# Antibody edits against a Pedobacter KTSC domain-containing protein

Target, whose residues carry no prefix: MPSTAIAKIAYDKENEILMIEFQSGKIYYYMDVPEGVYLTLKTTRSKGGYFNKYIKGNYEFEELNLQ

Starting Fv, numbered sequentially along its heavy (H:) and light (L:) chains: VH: EVQLVQSGAEVKKPGSSVKVSCKASGGSLNSYTISWVRQAPGQGLEWMGGILTRFDVTNYAQKFQGRVTITADESTSTAYMELSSLRSEDTAVYYCARYRVRPDDSGSWGQGTLVTVSS VL: NFMLTQPHSVSESPGKTVTISCTRSSGSIVDVYLYWYQQRPGSAPTTVIYRGTNRASGVPDRFSGSIDSSSNSASLTISGLKTEDEADYYCQSSGLTGLTSVFGGGTKLTVL

Here is the predicted structure of the unmutated complex.
Amino acid sequence: MPSTAIAKIAYDKENEILMIEFQSGKIYYYMDVPEGVYLTLKTTRSKGGYFNKYIKGNYEFEELNLQ
Amino acid sequence: EVQLVQSGAEVKKPGSSVKVSCKASGGSLNSYTISWVRQAPGQGLEWMGGILTRFDVTNYAQKFQGRVTITADESTSTAYMELSSLRSEDTAVYYCARYRVRPDDSGSWGQGTLVTVSS
Amino acid sequence: NFMLTQPHSVSESPGKTVTISCTRSSGSIVDVYLYWYQQRPGSAPTTVIYRGTNRASGVPDRFSGSIDSSSNSASLTISGLKTEDEADYYCQSSGLTGLTSVFGGGTKLTVL
């Protein structure tokens, strides 16, 4: 069952990498994400909704499993 | 223009561990990926693992999982690779390489560290 | 898991053109970053091509990289061959974070 509930976010401003850890434990790294997108995700009440609309499918990404 | 300077050659006995250092001279490890790659005599390049320093996230090639540990110390601009339970097959030159994940960085390589494992 | 297959050796005369292939066995070659490295005897590798087609700083224009999605392969082309180009050449597939990586087996280029 995929989970879109976000547990943690982090951002690397120099590389423009957005890290999202979901409640499932899966971690995704989204490339070339403008800082403004990160800041909006950080402050929005509906993080899952914002992610689905503005991030998912809009940036190249890599999933790194937690083992 | 940034130089990666690795620690000197080592001779080790089977069953022991080795820890190789990789210092970024005139630069920083912050916001870089540091990869470790080895090359046995007469063989090709083999990726061992890496660390994405900003997030302190590591990943290892399956062959080395459980025997390798990669760390970085940003205060000294130094990355480390430790390989345990050494065997003669681990005799190789060990390289570090540094690059950003941004598309404008082609990366740089250290000079290599020869580790010889012999009884 | 997948492999990157390179020819074991290639040779060509000075002034001519050689192409070294790098074929990915499974998964798409366009979903990763492709690098090419030159390694001369006794030396560390140096980057020639990064991200499939970009020449590293200081690399002559006669080196070029390309990607062919239909054959799932990358190519390093060296025109105007010089004897100094004689080296081993490796391709590398790198994940977008640089935390996953596979090297090809390497190709020995001889300039006769």
């Amino acid at each position: 069952m995929p989970s879109t509930a976000i547990a943690k976010i982090a951002y690397d401003k120099e590389n423009e990498i957005l890290m999202i850890e979901f409640q499932s434990g899966k971690i995704y790294y989204y490339m070339d994400v403008p800082e403004g997108v990160y800041l909006t995700l950080k402050t929005t009440r509906s993080k899952g909704g914002y992610f689905n609309k503005y991030i998912k499918g809009n940036y190249e990404f890599e999933e790194l499993n937690l083992q | 223009e940034v130089q990666l300077v690795q620690s000197g050659a080592e001779v080790k006995k089977p069953g022991s561990s080795v820890k190789v250092s990789c210092k970024a001279s005139g630069g920083s490890l912050n916001s870089y990926t540091i990869s470790w790659v080895r090359q046995a005599p007469g063989q090709g390049l083999e990726w061992m693992g890496g660390i994405l320093t900003r997030f302190d996230v590591t990943n290892y090639a399956q062959k080395f999982q459980g025997r390798v540990t990669i760390t970085a110390d940003e205060s000294t601009s130094t990355a480390y690779m430790e390989l345990s339970s050494l065997r003669s097959e681990d005799t190789a030159v060990y390289y570090c390489a540094r690059y950003r994940v941004r598309p404008d960085d082609s990366g740089s390589w250290g000079q290599g560290t020869l580790v010889t494992v012999s009884s | 898991n997948f492999m990157l297959t390179q020819p074991h050796s290639v040779s060509e005369s000075p002034g001519k053109t050689v192409t070294i292939s790098c074929t990915r066995s499974s998964g798409s070659i366009v979903d990763v970053y492709l690098y090419w490295y030159q390694q001369r005897p006794g030396s560390a590798p140096t980057t020639v091509i990064y991200r499939g087609t970009n020449r590293a700083s200081g690399v002559p224009d006669r080196f070029s990289g390309s990607i062919d999605s239909s054959s799932n392969s990358a190519s390093l082309t060296i025109s105007g061959l010089k004897t100094e180009d004689e080296a081993d050449y490796y391709c590398q597939s790198s994940g977008l974070t640089g935390l996953t990586s596979v090297f090809g087996g390497g190709t020995k280029l001889t300039v006769l």

All structures and binding effects described here are computed predictions, not laboratory measurements.

## The heavy-chain loops and CDR-L3

What happens when H:Phe55Tyr + H:Val57Leu enlarges two CDR-H2 side chains?

Prediction: computed binding goes down sharply, so the starting Fv remains the working design. H:Phe55 lies against Ala10, Tyr11, Asp12, Ile17, Met19 and Tyr29, while H:Val57 only grazes Tyr29. A hydroxyl may suit this largely nonpolar patch poorly, but the variant cannot be placed reliably.

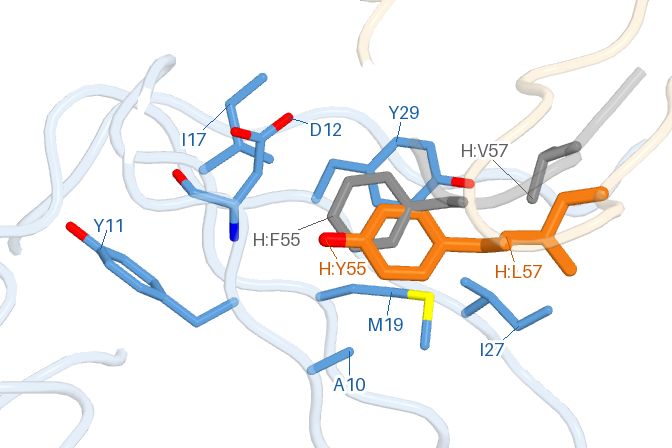
H:Phe55Tyr + H:Val57Leu near Ile17, Met19 and Tyr29, with old side chains gray, new ones orange and target residues blue. Each close-up shows one of several predicted models, with close polar atoms joined by dashes; the description keeps to bonds found in a majority of the models.

How does H:Arg54Lys + L:Leu96His fare?

Prediction: the pair is computed to be unfavorable. In CDR-H2, lysine keeps arginine's charge and Asp12 contact but loses its Glu14 salt bridge. In CDR-L3, histidine retains Met31 and the backbone hydrogen bond to Glu62, but packs against Glu62 instead of Glu60 and Phe61.

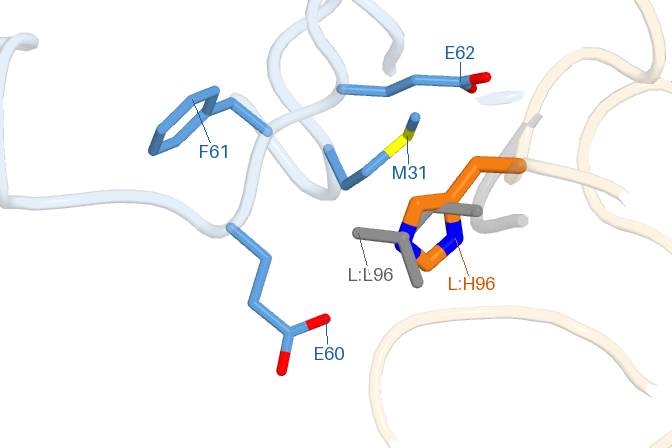
L:Leu96His beside Met31, Glu60, Phe61 and Glu62.

What about two aromatic rings, H:Arg102His + L:Leu96Trp?

Prediction: computed binding goes down. Tryptophan reaches the same partners as leucine. In CDR-H3, histidine stays against Asn15 and adds a backbone hydrogen bond, but this mostly neutral residue loses arginine's Glu16 salt bridge, a possible cost.

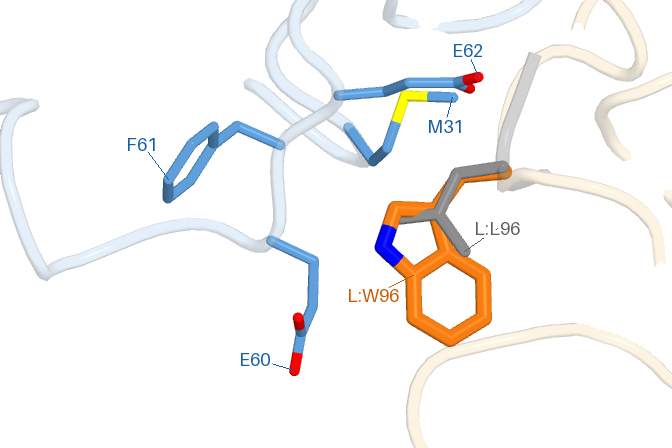
L:Leu96Trp with Met31, Glu60, Phe61 and Glu62.

Where does H:Ser31Gly + L:Leu99Glu lead?

Prediction: modelled binding is much weaker, with no dependable bound structure. Glycine removes the CDR-H1 hydroxyl that hydrogen-bonds to Asp12 and Glu14. Glutamate puts a charge where leucine meets nonpolar Leu64. Either could be responsible.

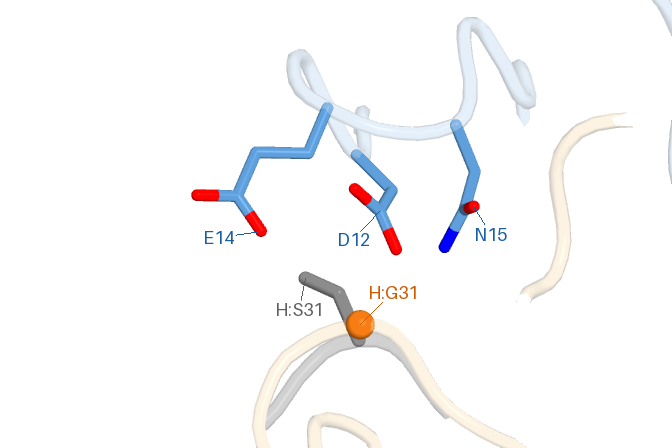
H:Ser31Gly laid onto the earlier design's pose, near Asp12, Glu14 and Asn15.

Does hydrophobic shape matter in H:Val101Ile + L:Leu96Ile?

Prediction: the edits are expected to weaken binding. H:Ile101 in CDR-H3 keeps valine's Ile17 contact but loses Asn15, while L:Ile96 trades packing against Glu60 and Phe61 for Glu62. Similar greasiness apparently does not guarantee a similar fit.

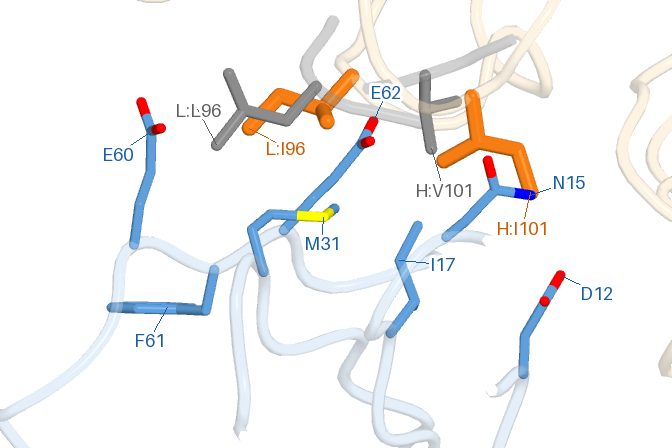
H:Val101Ile + L:Leu96Ile with Asn15, Ile17, Met31 and Glu62.

What follows from H:Arg100Tyr + L:Leu96Phe?

Prediction: the design is computed to be unfavorable. Tyrosine cannot reproduce the salt bridge from H:Arg100 to Glu14, and phenylalanine enlarges the side chain facing Met31. The new contacts are too uncertain to interpret.

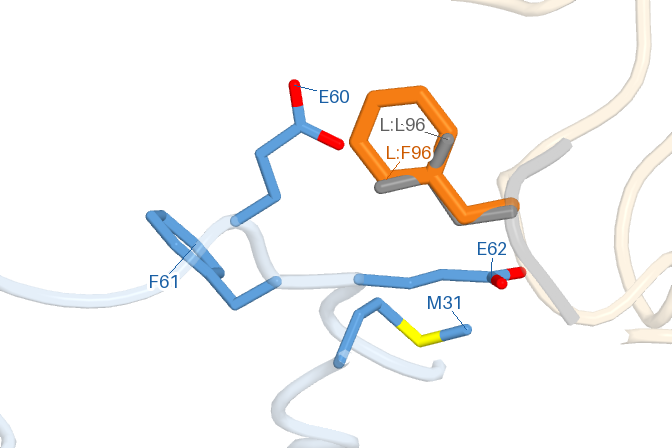
L:Leu96Phe near Met31, Glu60, Phe61 and Glu62.

And if the pair is H:Phe55Tyr + L:Leu96Lys?

Prediction: computed binding goes down. Both edits add polarity at packing sites, one facing Ile17 and Met19, the other Met31 and Phe61. Burying polar groups may be costly, though no trustworthy placement emerges to support this.

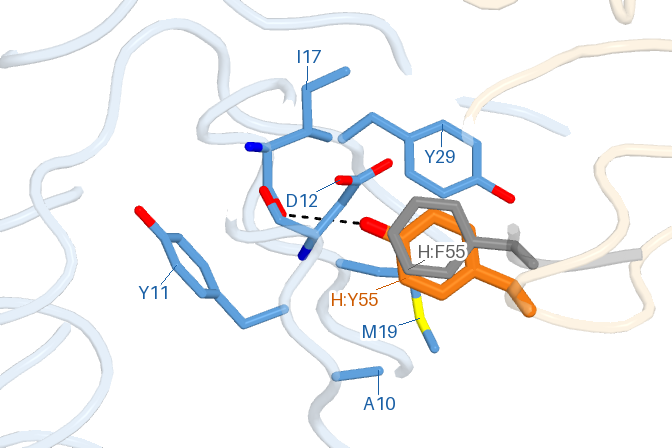
H:Phe55Tyr with Ala10, Ile17, Met19 and Tyr29.

## CDR-H2 and CDR-H3

What does H:Leu52Phe + H:Val101Pro do?

Prediction: computed binding goes up, and both edits enter the working design. Where H:Leu52 only brushes Tyr29, phenylalanine packs against Tyr29 and Asp12, perhaps filling spare room. Proline keeps valine's Asn15 and Ile17 contacts and may stiffen CDR-H3. Elsewhere, H:Asn59 gains Leu64 and L:Leu99 gains Tyr29, although H:Arg102 loses its Glu16 salt bridge.

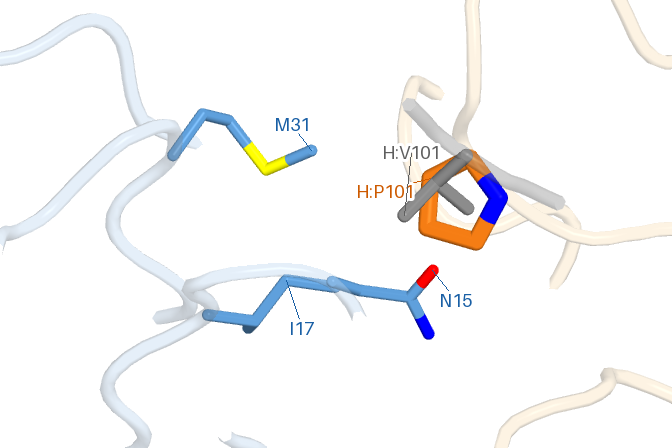
H:Val101Pro beside Asn15, Ile17 and Met31.

How does the target respond to H:Arg100Lys + H:Asp104Arg?

Prediction: the pair is expected to strengthen binding and is carried forward. H:Arg100 by now only skims Asn15, whereas lysine hydrogen-bonds to it. Neither residue at H:104 makes a lasting target contact, though reversing its charge might suit the acidic surface from a distance.

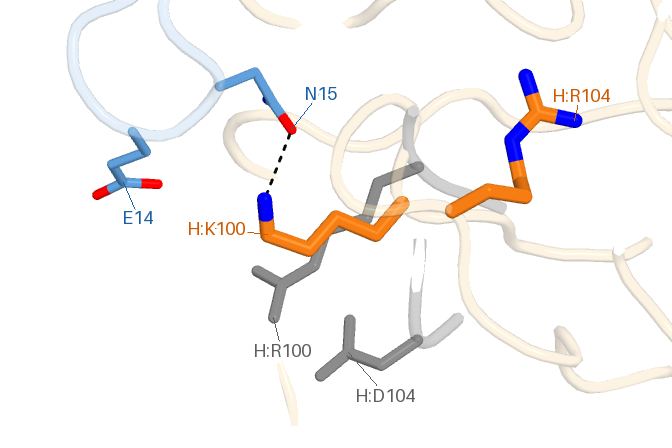
H:Arg100Lys + H:Asp104Arg with Glu14 and Asn15.

What comes of removing two CDR-H2 hydroxyls with H:Thr53Val + H:Thr58Ala?

Prediction: the design is computed to be favorable and becomes the working design. Before and after, H:53 has no stable target partner and H:58 hardly reaches Leu66, so their contacts do not explain the gain. H:Phe55 picks up Ile17 and H:Lys100 bonds to the Glu14 backbone, suggesting an indirect effect.

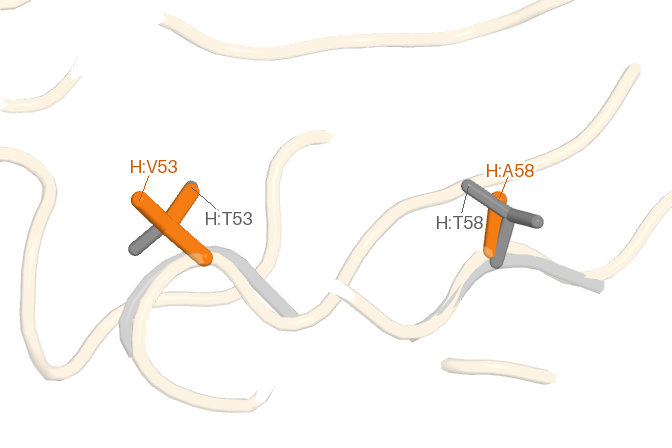
H:Thr53Val + H:Thr58Ala, with no target residue close enough to draw.

## The strand surface around Ile17 and Tyr29

What is the effect of H:Phe55His + L:Leu96Phe?

Prediction: the pair is expected to be harmless, with no clear gain, and is not adopted. Histidine gives up packing against Asp12, Ile17 and Met19 but hydrogen-bonds to Tyr29 and the Tyr11 backbone. L:Phe96 leaves Glu60 and spreads onto Ile17, Tyr29, Tyr30 and Phe61, possibly compensating.

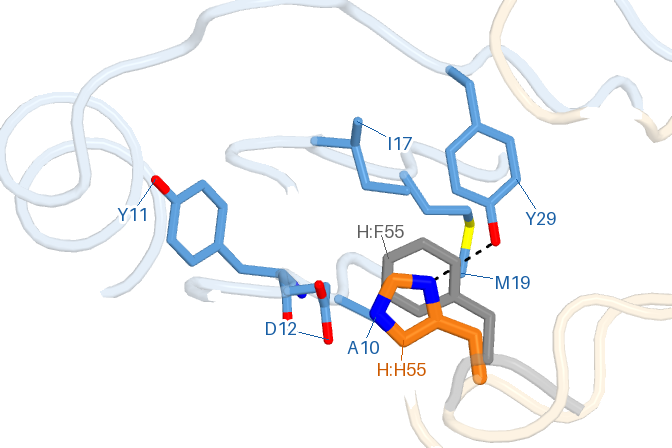
H:Phe55His among Tyr11, Ile17, Met19 and Tyr29.

How about H:Phe52Thr + H:Pro101Ile?

Prediction: modelled binding is far weaker. Threonine exchanges the ring's packing against Asp12 and Ile17 for a Tyr29 hydrogen bond, and isoleucine touches Ile17 instead of Asn15. H:Lys100 trades both hydrogen bonds for a Glu14 salt bridge, while H:Arg54 loses its bridge to Asp12. The replaced residues may help position their neighbors.

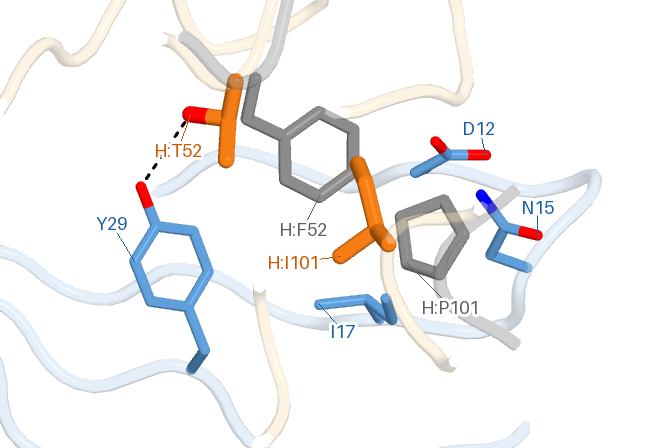
H:Phe52Thr + H:Pro101Ile near Asp12, Asn15, Ile17 and Tyr29.

Which way does H:Phe55Met + H:Lys100His go?

Prediction: computed binding goes down steeply. Methionine reaches all of phenylalanine's partners, and histidine keeps the Asn15 hydrogen bond while dropping the one to the Glu14 backbone. H:Arg102 also loses its backbone bond to Asn15. These changes hardly explain so large a fall; losing a rigid ring or a positive charge may matter.

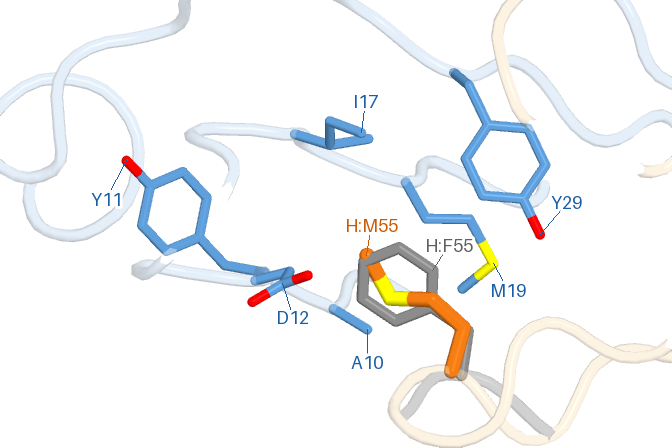
H:Phe55Met against Ala10, Ile17, Met19 and Tyr29.

## The acidic patches and the target's tail

What would H:Ser31Phe + H:Arg54Ser bring?

Prediction: the pair is expected to be very harmful. It removes both serine's hydrogen bond and arginine's salt bridge to Asp12, and the ring may crowd the Glu14 loop. How this variant would sit is unresolved.

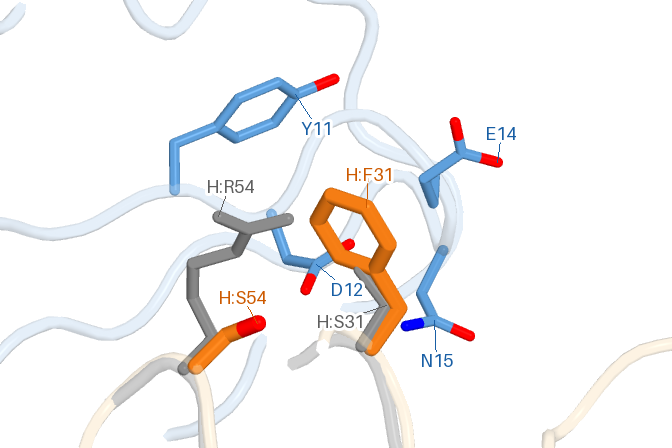
H:Ser31Phe + H:Arg54Ser laid onto the earlier design's pose, beside Asp12, Glu14 and Asn15.

How does H:Arg102Thr + L:Thr97Leu compare with the working design?

Prediction: modelled binding is weaker. H:Thr102 keeps the backbone bond to Asn15 but lacks arginine's Met31 packing and salt bridges to Asp32 and Glu60. L:Leu97 gains Ile17 but forfeits a side-chain hydrogen bond to Glu62. The added packing seems not to repay the polar losses.

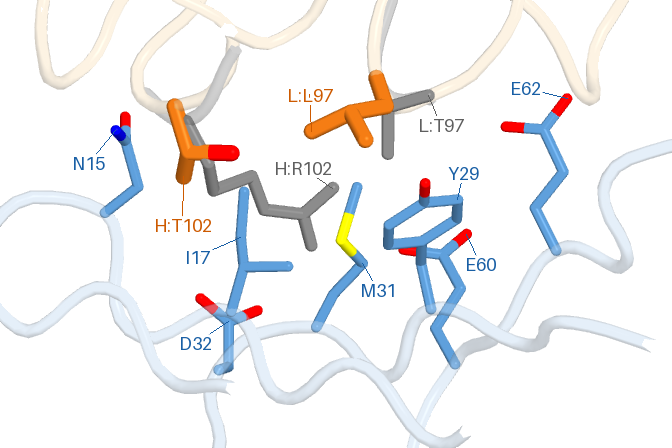
H:Arg102Thr + L:Thr97Leu with Ile17, Asp32, Glu60 and Glu62.

What changes with H:Asn59Glu + L:Gly95Leu?

Prediction: the edits are computed to be unfavorable. Glutamate keeps Leu64 and adds Leu66, while L:95 stays at the fringe of Glu62. Elsewhere, H:Phe52 loses Asp12, H:Arg54 its salt bridge and H:Lys100 its Glu14 backbone bond, which may outweigh the extra tail contact.

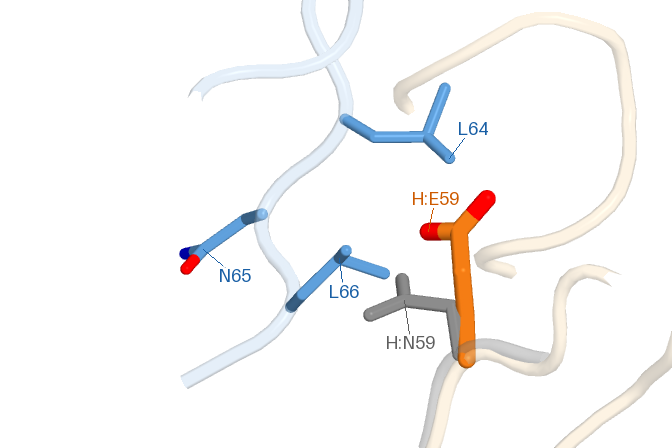
H:Asn59Glu beside Leu64, Asn65 and Leu66.

What happens with two glycines, H:Ser31Gly + H:Arg102Gly?

Prediction: computed binding goes down. H:Gly31 keeps its backbone bond to Asn15 but loses Asp12 and Glu14, and H:Gly102 holds none of arginine's contacts. New Glu14 salt bridges from H:Arg54 and H:Lys100 may soften the loss.

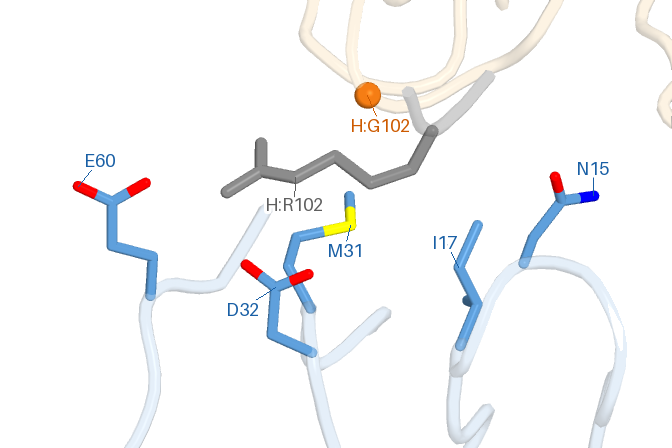
H:Arg102Gly near Asn15, Met31, Asp32 and Glu60.

And H:Ser31Asn + H:Arg102Leu at the same positions?

Prediction: modelled binding is much weaker. Asparagine, though polar, keeps only the backbone bond to Asn15. Leucine retains Met31 but loses Asn15 and cannot pair with Asp32 or Glu60. Unlike the glycine design, this one gains no salt bridges, perhaps explaining its larger drop.

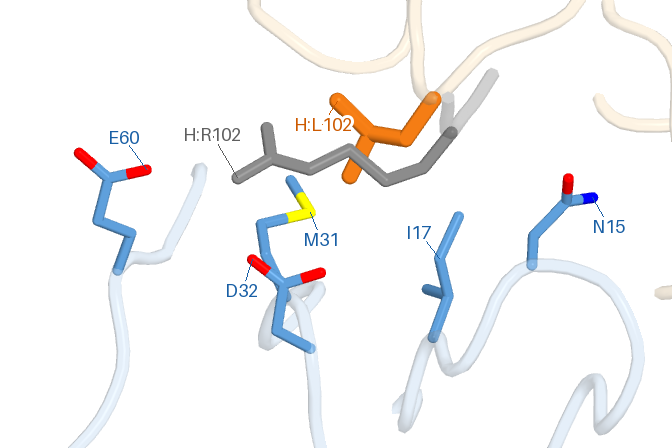
H:Arg102Leu with Asn15, Met31, Asp32 and Glu60.

## The whole interface

The best design carries H:Leu52Phe + H:Thr53Val + H:Thr58Ala + H:Arg100Lys + H:Val101Pro + H:Asp104Arg. Its predicted binding is far stronger than the starting Fv's, and its interface is modelled with confidence.

Its sequence: VH: EVQLVQSGAEVKKPGSSVKVSCKASGGSLNSYTISWVRQAPGQGLEWMGGIFVRFDVANYAQKFQGRVTITADESTSTAYMELSSLRSEDTAVYYCARYKPRPRDSGSWGQGTLVTVSS VL: NFMLTQPHSVSESPGKTVTISCTRSSGSIVDVYLYWYQQRPGSAPTTVIYRGTNRASGVPDRFSGSIDSSSNSASLTISGLKTEDEADYYCQSSGLTGLTSVFGGGTKLTVL

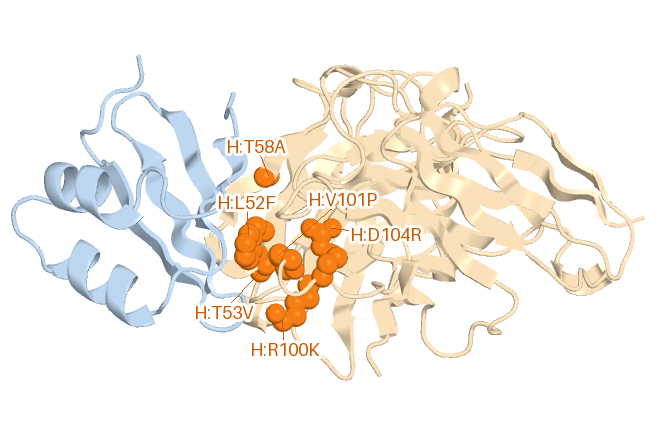
The final complex, with the target pale blue, the binder pale orange and side chains changed from the start as orange spheres.

What does this target want from a binder? Because the edits come in pairs, each residue's role is an inference. The predictions favor aromatic rings at H:52 and H:55 over the strand surface around Asp12 and Ile17. Around Asp12, Glu14 and Asn15, they favor a small hydroxyl at H:31, arginine at H:54, lysine at H:100 and proline at H:101, with arginine at H:102 reaching Asp32 and Glu60. In CDR-L3, they favor nonpolar side chains at L:96 and L:99 for Met31 and Leu64, and threonine at L:97 to bond with Glu62.

They disfavor designs that replace H:Ser31 or H:Arg102, put tyrosine or methionine at H:55, or add glutamate near Leu64. Above all, they argue against buying extra packing at the expense of the hydrogen bonds and salt bridges to the target's acidic residues.